An antibody Fv against an acyl carrier protein from Acidobacteriota

The most distinctive residue of this site is the serine of the target's DSL motif, the position at which acyl carrier proteins normally carry their phosphopantetheine arm. The binder was an antibody Fv, with a heavy chain (HC) and a light chain (LC). All structures were computed, and every effect described here rests on a model's assessment of the interface rather than on measurement.

Target sequence: METCVADDLTQDVIAVIAREQRLPADSISPDATFEELKIDSLDGVNIVFALEEKYNLTIPDEVAREMKSVRQVVDALRKQLSTPSPSPSPASA

Starting design: VH: EVKLQESGGGLVQPGGSMKLSCVASGFDISLVPMSWVRQSPEKGLEWVAEIKSKKYNGATHYAESVKGKFIISRDDSKSRLYLQMNSLRAEDTGIYYCVLSVPVFGYPGYWGQGTSVTVSS VL: DIQLTQSPAFMAASPGEKVTITCSVSSSIRTSYLHWYQQKSETSPKPWIYGASNLLSGVPVRFSGSGSGTSYSLTISSMEAEDAATYYCQQDYQYPYTFGGGTKLEIK

Backbone model:
């Protein structure tokens, strides 16, 4: 019987956000938007950095630009963990 | 709170050189791209250069009008951004703003108050 | 290069009037790369709307932004004296990043 890996990633992301934002982890829905959580763009930079350090990967700026919810962060991380090469930025060379 | 303070502007003769500095506080600038933007009555707002964050190894990009003349650099340990300006011409005259870009949510960034550069003989 | 053309270059509005400022983009861009700034005399530009439609903290709710592709707008639902300023659109979709020429908005 295999454990559900998707649940672990979602909970890990919530734990990182909770730590960075000093919020109770149980107050953070997997469906919550960063606007609902009152997470501003600089908070978002810190959260992205913490996730990059935790998973030893790079989240491209063009991916981070579109991440507006917990679910979107989890989906983006799941894709990055499956694909070692990030997509190039339209504004980057 | 993020604060940006430019310095180093002033009067310079054509062909001269000048180095602008920007000190940032309230955020770890190694995590974000930083830029210089200038403003003049003739050209309005004009992006000059960008230096990427540490995760992009500080890669640089320049407007064509300043490529080969200007050098953007950063010292993250001192929380500073620099612009070395060489071979200055009258059209380089303007107010130079330090800009801290935020690459999450597409936020356009935080701006300093600017430092004035006048290139005149 | 992506050119941003603002219209009108100048306008005046009475208190309570609806104001619409447009930004035409020479080639299609994604909305998350289109931004608006407010600039008052003797000050630096202030971020005002990011990603076409998202208000910065402290921006009055009478402001809104909309658009996609090549056509974007900033709207003030009811003009107030404090809204008199120059407004600029900007793209950071591709290098070189570019700004519109500005719209100077005055109060009647």

Numbering runs sequentially along each chain rather than following an antibody scheme. Binder residues are marked HC or LC, and unmarked residues are the target's. The motif serine, S41, lay at the start of a largely nonpolar helix that included L42, V45 and F49, near a charged stretch containing D61, E62, R65 and E66. Each candidate was made from the working design, the best so far, and compared with it.

(1) The first mutation was Y to V at HC position 56, in CDR-H2. The tyrosine had rested against D61 and hydrogen-bonded to its backbone. Predicted affinity decreased, and the mutation was dropped. Valine only grazed P88 and S89 in the target's tail, and a new salt bridge from HC K52 to D61 did not compensate. Valine was probably too short to reach D61, and it has no polar group to offer.

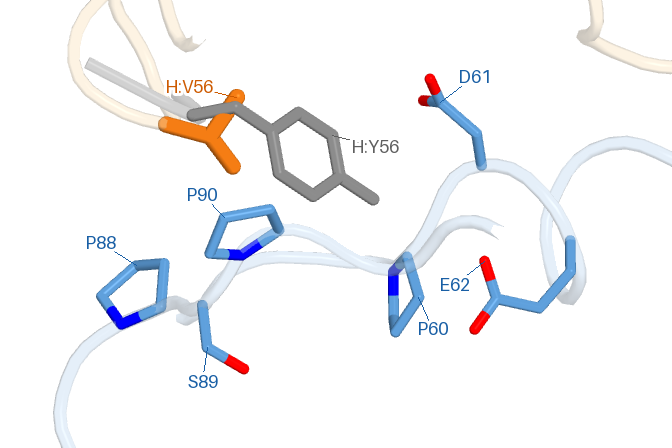
Y to V at HC position 56 near target D61, P88 and S89, with the old side chain in gray, the new one in orange and target residues in blue. Throughout, dashed lines are the polar contacts of just the one model drawn; the text follows the consensus of the predictions, so the two can differ.

(2) In CDR-L3, Y to H at LC position 97 replaced a ring that lay against A91 in the tail. Predicted affinity was about the same, so the tyrosine stayed. Histidine found no lasting partner, and LC S32 no longer leaned on R65. The tail contact apparently contributed little.

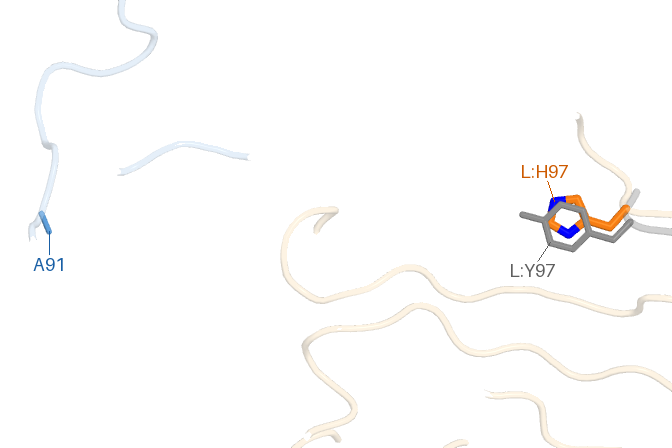
Y to H at LC position 97, with target A91.

(3) P to L at HC position 103 altered a CDR-H3 residue that touched V45 and D61 and made a backbone hydrogen bond with R65. The mutation was computed to be neutral and was not kept. Leucine retained D61 and the backbone bond but left V45. HC V104 gained contact with S41 and V48, while HC F105 traded D40 and S41 for I39, so gains and losses may have canceled.

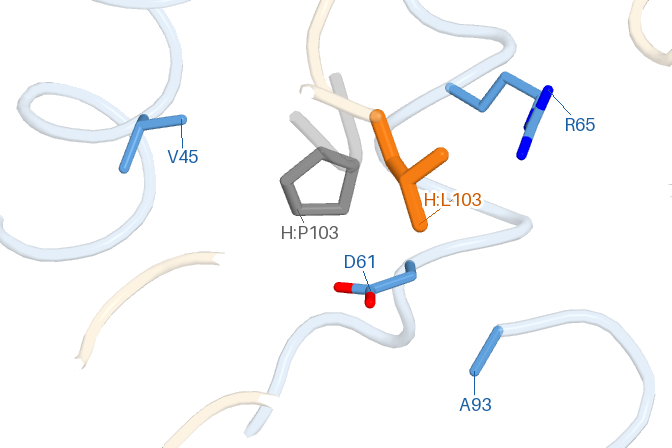
P to L at HC position 103, with target V45, D61 and R65.

(4) R to S at LC position 30, in CDR-L1, changed an arginine that formed a salt bridge with E66. This candidate was predicted to bind about equally well, and the working design stood. Serine made no stable contact. Exposed salt bridges often yield little because water solvates both partners well, which may have been the case here.

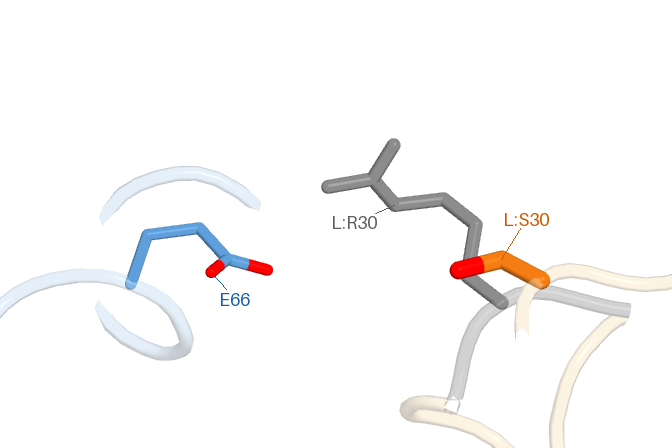
R to S at LC position 30, with target E66.

(5) P to L at HC position 108 changed a CDR-H3 residue with no lasting hold on the target. Predicted affinity increased, and this candidate became the working design. Leucine made no stable contact either, but its neighbors rearranged. HC G106 gained a backbone hydrogen bond with R65, and HC Y107 hydrogen-bonded to S41. HC F105 gave up its own backbone bond with R65 and its contacts with D40 and M67. Removing proline's backbone constraint plausibly let the loop settle differently.

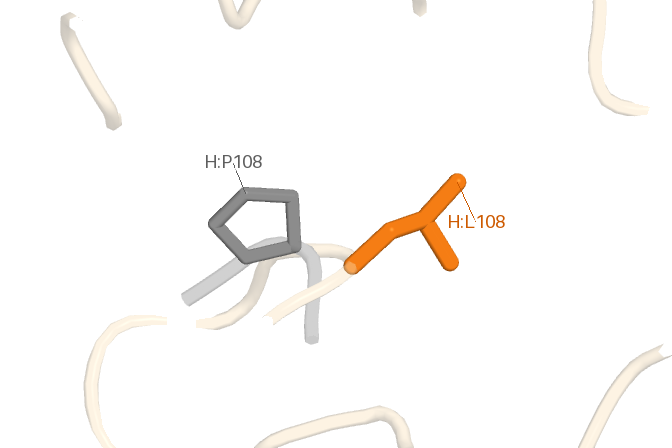
P to L at HC position 108, with no target residue near enough to be drawn.

(6) The CDR-H2 mutation K to R at HC position 54 involved a lysine that did not engage the target. Predicted affinity was essentially unchanged, and lysine was retained. Arginine also stayed clear of the target, as might be expected of a swap that preserves charge outside the interface.

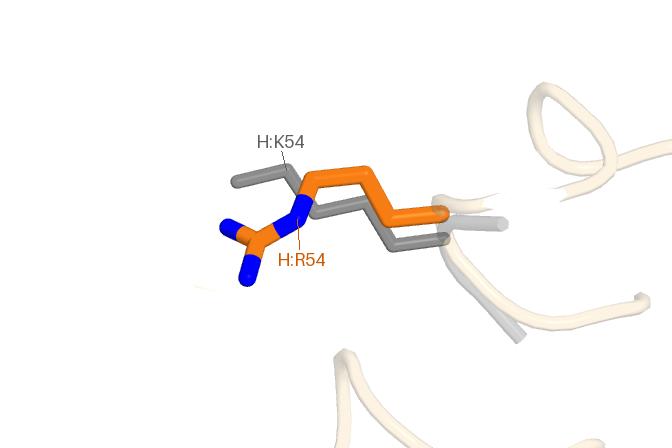
K to R at HC position 54, with no target residue within drawing range.

(7) In CDR-H1, L to F at HC position 31 replaced a leucine seated against V45 and F49. The mutation was computed to be strongly unfavorable and was discarded. Phenylalanine touched the same residues, so the contacts alone do not explain the loss. A larger, rigid ring may have fitted this part of the helix poorly.

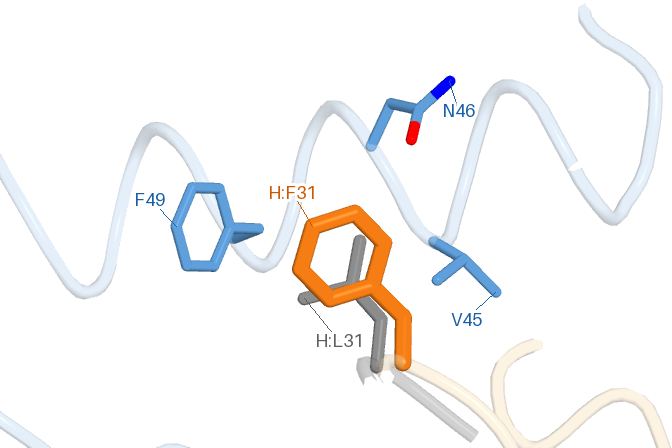
L to F at HC position 31, with target V45, N46 and F49.

(8) F to P at HC position 105 changed the tip of CDR-H3, where the ring then lay against F34, S41 and K68. Predicted affinity fell sharply, and the working design was unchanged. Proline touched only R65 and K68. The backbone bonds from HC P103 and HC G106 to R65 disappeared, as did a contact between HC K55 and T58. Proline probably both removed useful aromatic surface and distorted the loop backbone.

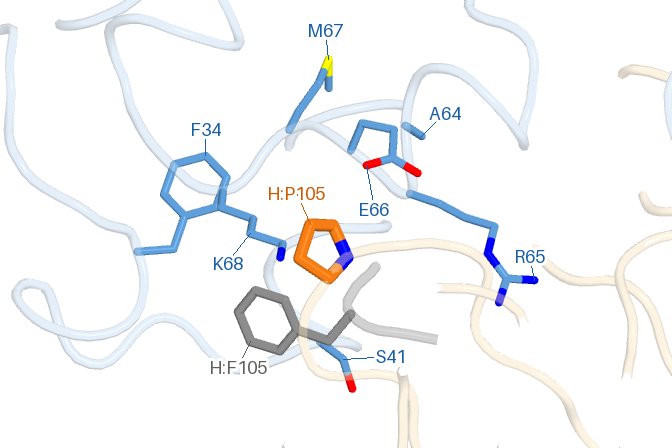
F to P at HC position 105, with target F34, S41, R65 and K68.

(9) Y to R at HC position 56 again replaced the tyrosine that contacted D61 and its backbone. The candidate was predicted to bind worse and was set aside. Arginine formed a salt bridge with E52, and the pose shifted. Some new contacts appeared, including HC K55 against F49, but HC F27, HC L31 and HC V32 all left V45. The ion pair seemed a poor exchange for the tyrosine's contacts and the nonpolar packing on the helix.

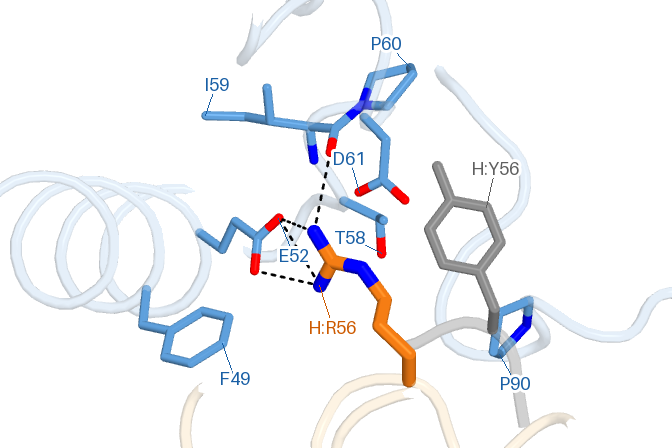
Y to R at HC position 56, with target F49, E52 and D61.

(10) G to S at HC position 109, near the base of CDR-H3, changed a residue without a stable target contact. The mutation was computed to be favorable and was carried forward alongside HC L108. Serine itself stayed off the target. HC V104 gained a backbone hydrogen bond to S41 and contact with A64, while HC P103 left V45. HC F105 moved from S41 and K68 into a nonpolar pocket lined by F34, I39, G44, I47, V48, M67 and V73. Serine, being less flexible than glycine, may have favored a loop shape that buried this ring.

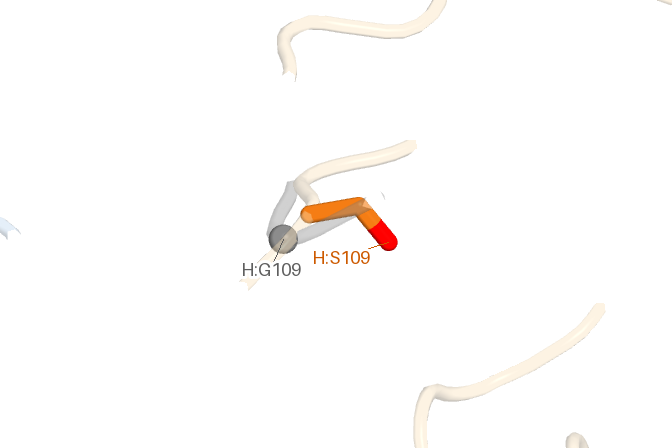
G to S at HC position 109, with no target residue close enough to appear.

(11) V to N at HC position 104 replaced a valine that fitted against G44, V45 and A64 and made a backbone hydrogen bond to S41. A large decrease in predicted affinity followed, and valine was kept. Asparagine touched only G44. HC F105 withdrew from F34 and I39 toward S41, and HC P103 lost its backbone bond with R65. A polar amide probably suited this tight, nonpolar spot badly and unseated the neighboring ring.

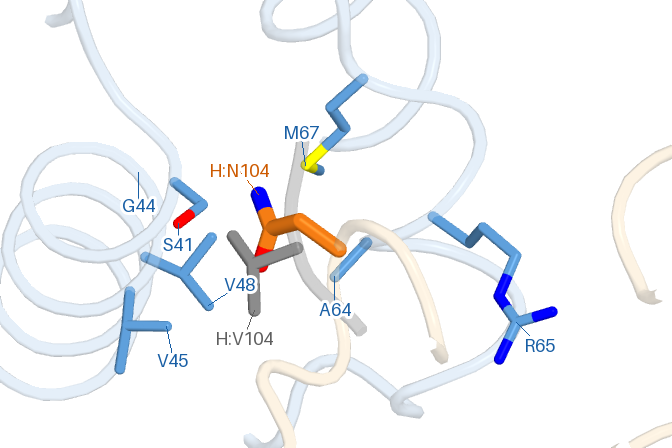
V to N at HC position 104, with target S41, G44, V45 and A64.

(12) F to Y at HC position 105 added a hydroxyl to the ring in the nonpolar pocket, at a residue that also made a backbone bond with A64. This was computed to be unfavorable and was not adopted. Tyrosine kept F34, I39 and the A64 bond, touched D40, S41 and K68, and hydrogen-bonded to S41 and the E35 backbone. However, it lost G44, I47, V48, M67 and V73. The hydroxyl's need for a polar partner likely drew the ring out of the pocket's depths.

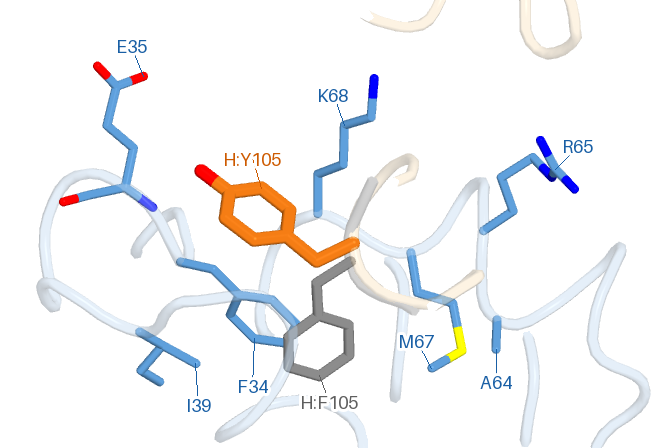
F to Y at HC position 105, with target F34, E35, I39, M67 and K68.

(13) In CDR-H1, P to N at HC position 33 changed a proline that only brushed D61. Predicted affinity decreased, so proline remained. Asparagine hydrogen-bonded to D61, HC K52 formed a salt bridge with it, and HC V102 and HC P103 reached V45. Meanwhile HC V104 lost S41 and A64, and HC F105 lost I39. Disturbing the tip of CDR-H3 apparently cost more than the new contacts returned.

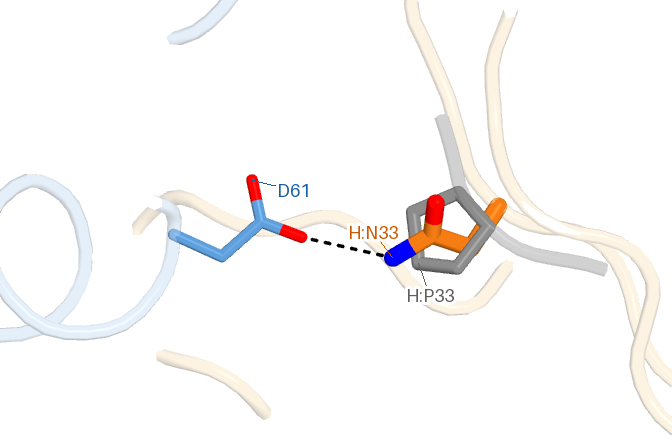
P to N at HC position 33, with target D61.

(14) R to S at LC position 30 was tried in the updated working design, where arginine still paired with E66. Predicted affinity showed no real change, and arginine stayed. Serine again had no lasting partner. The salt bridge thus looked dispensable in both backgrounds.

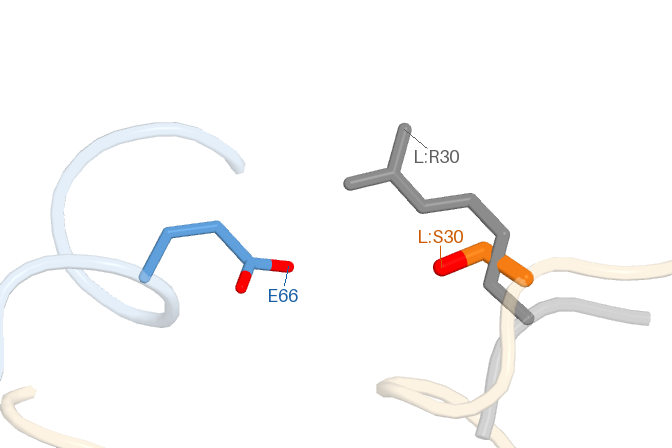
R to S at LC position 30 in the updated working design, with target E66.

(15) F to I at HC position 27 replaced a CDR-H1 ring that covered L42 and V45. The candidate was predicted to bind about as well and was not taken forward. Isoleucine reached only L42, and HC V104 also lost touch with V45. Nonpolar contact with L42 may have been all this position needed to supply.

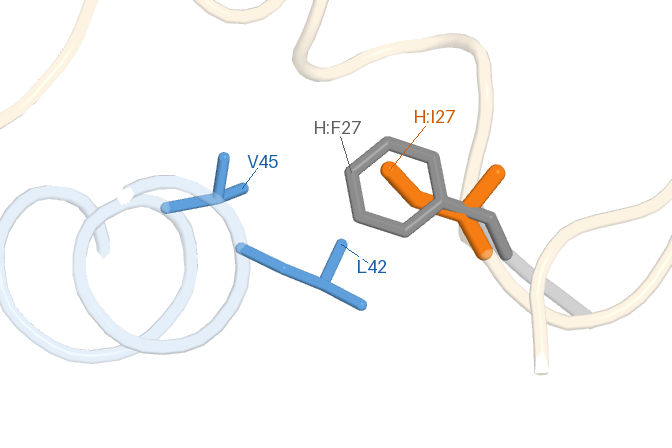
F to I at HC position 27, with target L42 and V45.

(16) Y to K at HC position 56 replaced the tyrosine on D61, which by then also hydrogen-bonded to E62. The mutation was computed to be unfavorable, and the working design stood. Lysine touched T58, bonded to the I59 backbone and paired with D61, as did HC K52. However, HC K55 lost those same interactions with I59 and D61, and LC S32 lost its bond with R65. The new lysine seemed mainly to take over its neighbor's role while leaving the tyrosine's unfilled.

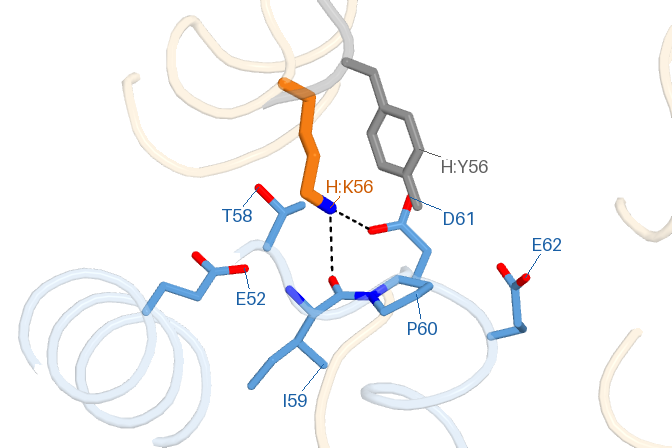
Y to K at HC position 56, with target T58, I59, D61 and E62.

(17) V to T at HC position 104 changed the valine that lay against G44, V45 and A64 and bonded through its backbone to S41. Predicted affinity held level, and the mutation was not retained. Threonine preserved all these contacts and also reached V48. Unlike asparagine, it shares valine's branched shape and keeps a methyl group, which suggests that shape mattered more here than being wholly nonpolar.

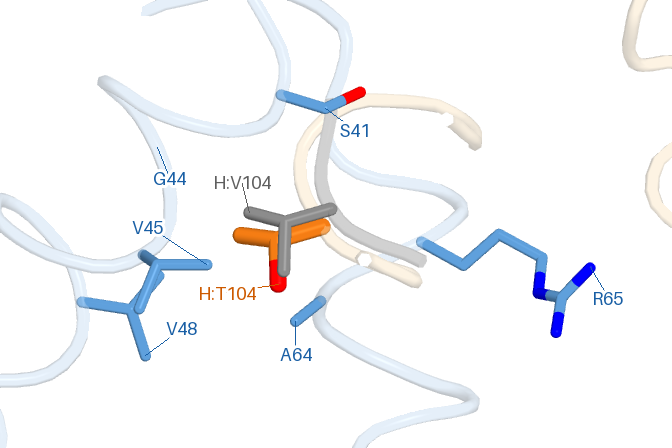
V to T at HC position 104, with target S41, G44, V45, V48 and A64.

(18) F to M at HC position 27 put a flexible side chain in place of the ring on L42 and V45. The effect was computed to be neutral, and phenylalanine stayed. Methionine touched only L42, and HC V32 lost contact with V45. As with isoleucine, a nonpolar side chain on L42 appeared sufficient.

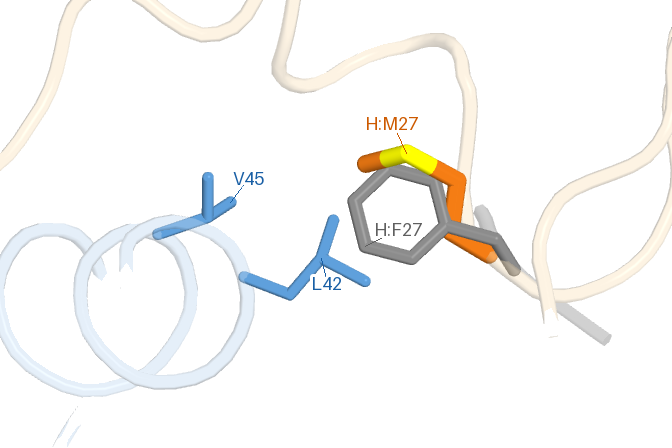
F to M at HC position 27, with target L42 and V45.

The best design overall was candidate 10, which carried P to L at HC position 108 and G to S at HC position 109. It was predicted to bind far better than the starting design, and its interface was modeled with confidence. Neither mutation made a stable target contact when introduced, although HC L108 lay against S41 in the final complex.

Final design: VH: EVKLQESGGGLVQPGGSMKLSCVASGFDISLVPMSWVRQSPEKGLEWVAEIKSKKYNGATHYAESVKGKFIISRDDSKSRLYLQMNSLRAEDTGIYYCVLSVPVFGYLSYWGQGTSVTVSS VL: DIQLTQSPAFMAASPGEKVTITCSVSSSIRTSYLHWYQQKSETSPKPWIYGASNLLSGVPVRFSGSGSGTSYSLTISSMEAEDAATYYCQQDYQYPYTFGGGTKLEIK

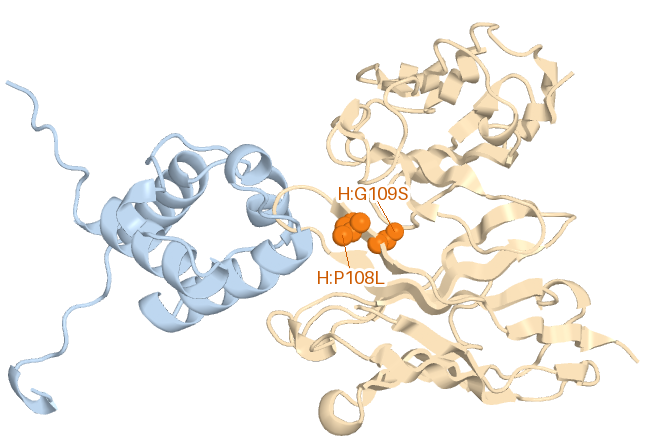
The whole final complex, with the target in pale blue, the binder in pale orange and the side chains that differ from the start as orange spheres.

For this target, the predictions favor a CDR-H3 that buries phenylalanine at HC position 105 in the pocket around F34, I39, I47, V48 and M67, while its backbone bonds with S41, A64 and R65. HC position 104 suits a small branched residue, valine or threonine, against G44 and V45. Leucine and serine at HC positions 108 and 109 are favored over proline and glycine, probably for their effect on loop shape. The helix face is best served by leucine at HC position 31, against V45 and F49, and a nonpolar residue at HC position 27, against L42. On the acidic edge, tyrosine is preferred at HC position 56, beside HC K55 and its modeled salt bridges to E52 and D61. The E66 salt bridge from LC position 30 and the tail contact from LC position 97 appear optional.

The predictions disfavor proline or tyrosine at HC position 105, asparagine at HC positions 33 and 104, phenylalanine at HC position 31, and valine or a positive charge at HC position 56. More generally, they argue against adding hydrogen bonds or salt bridges at the expense of well-fitted packing.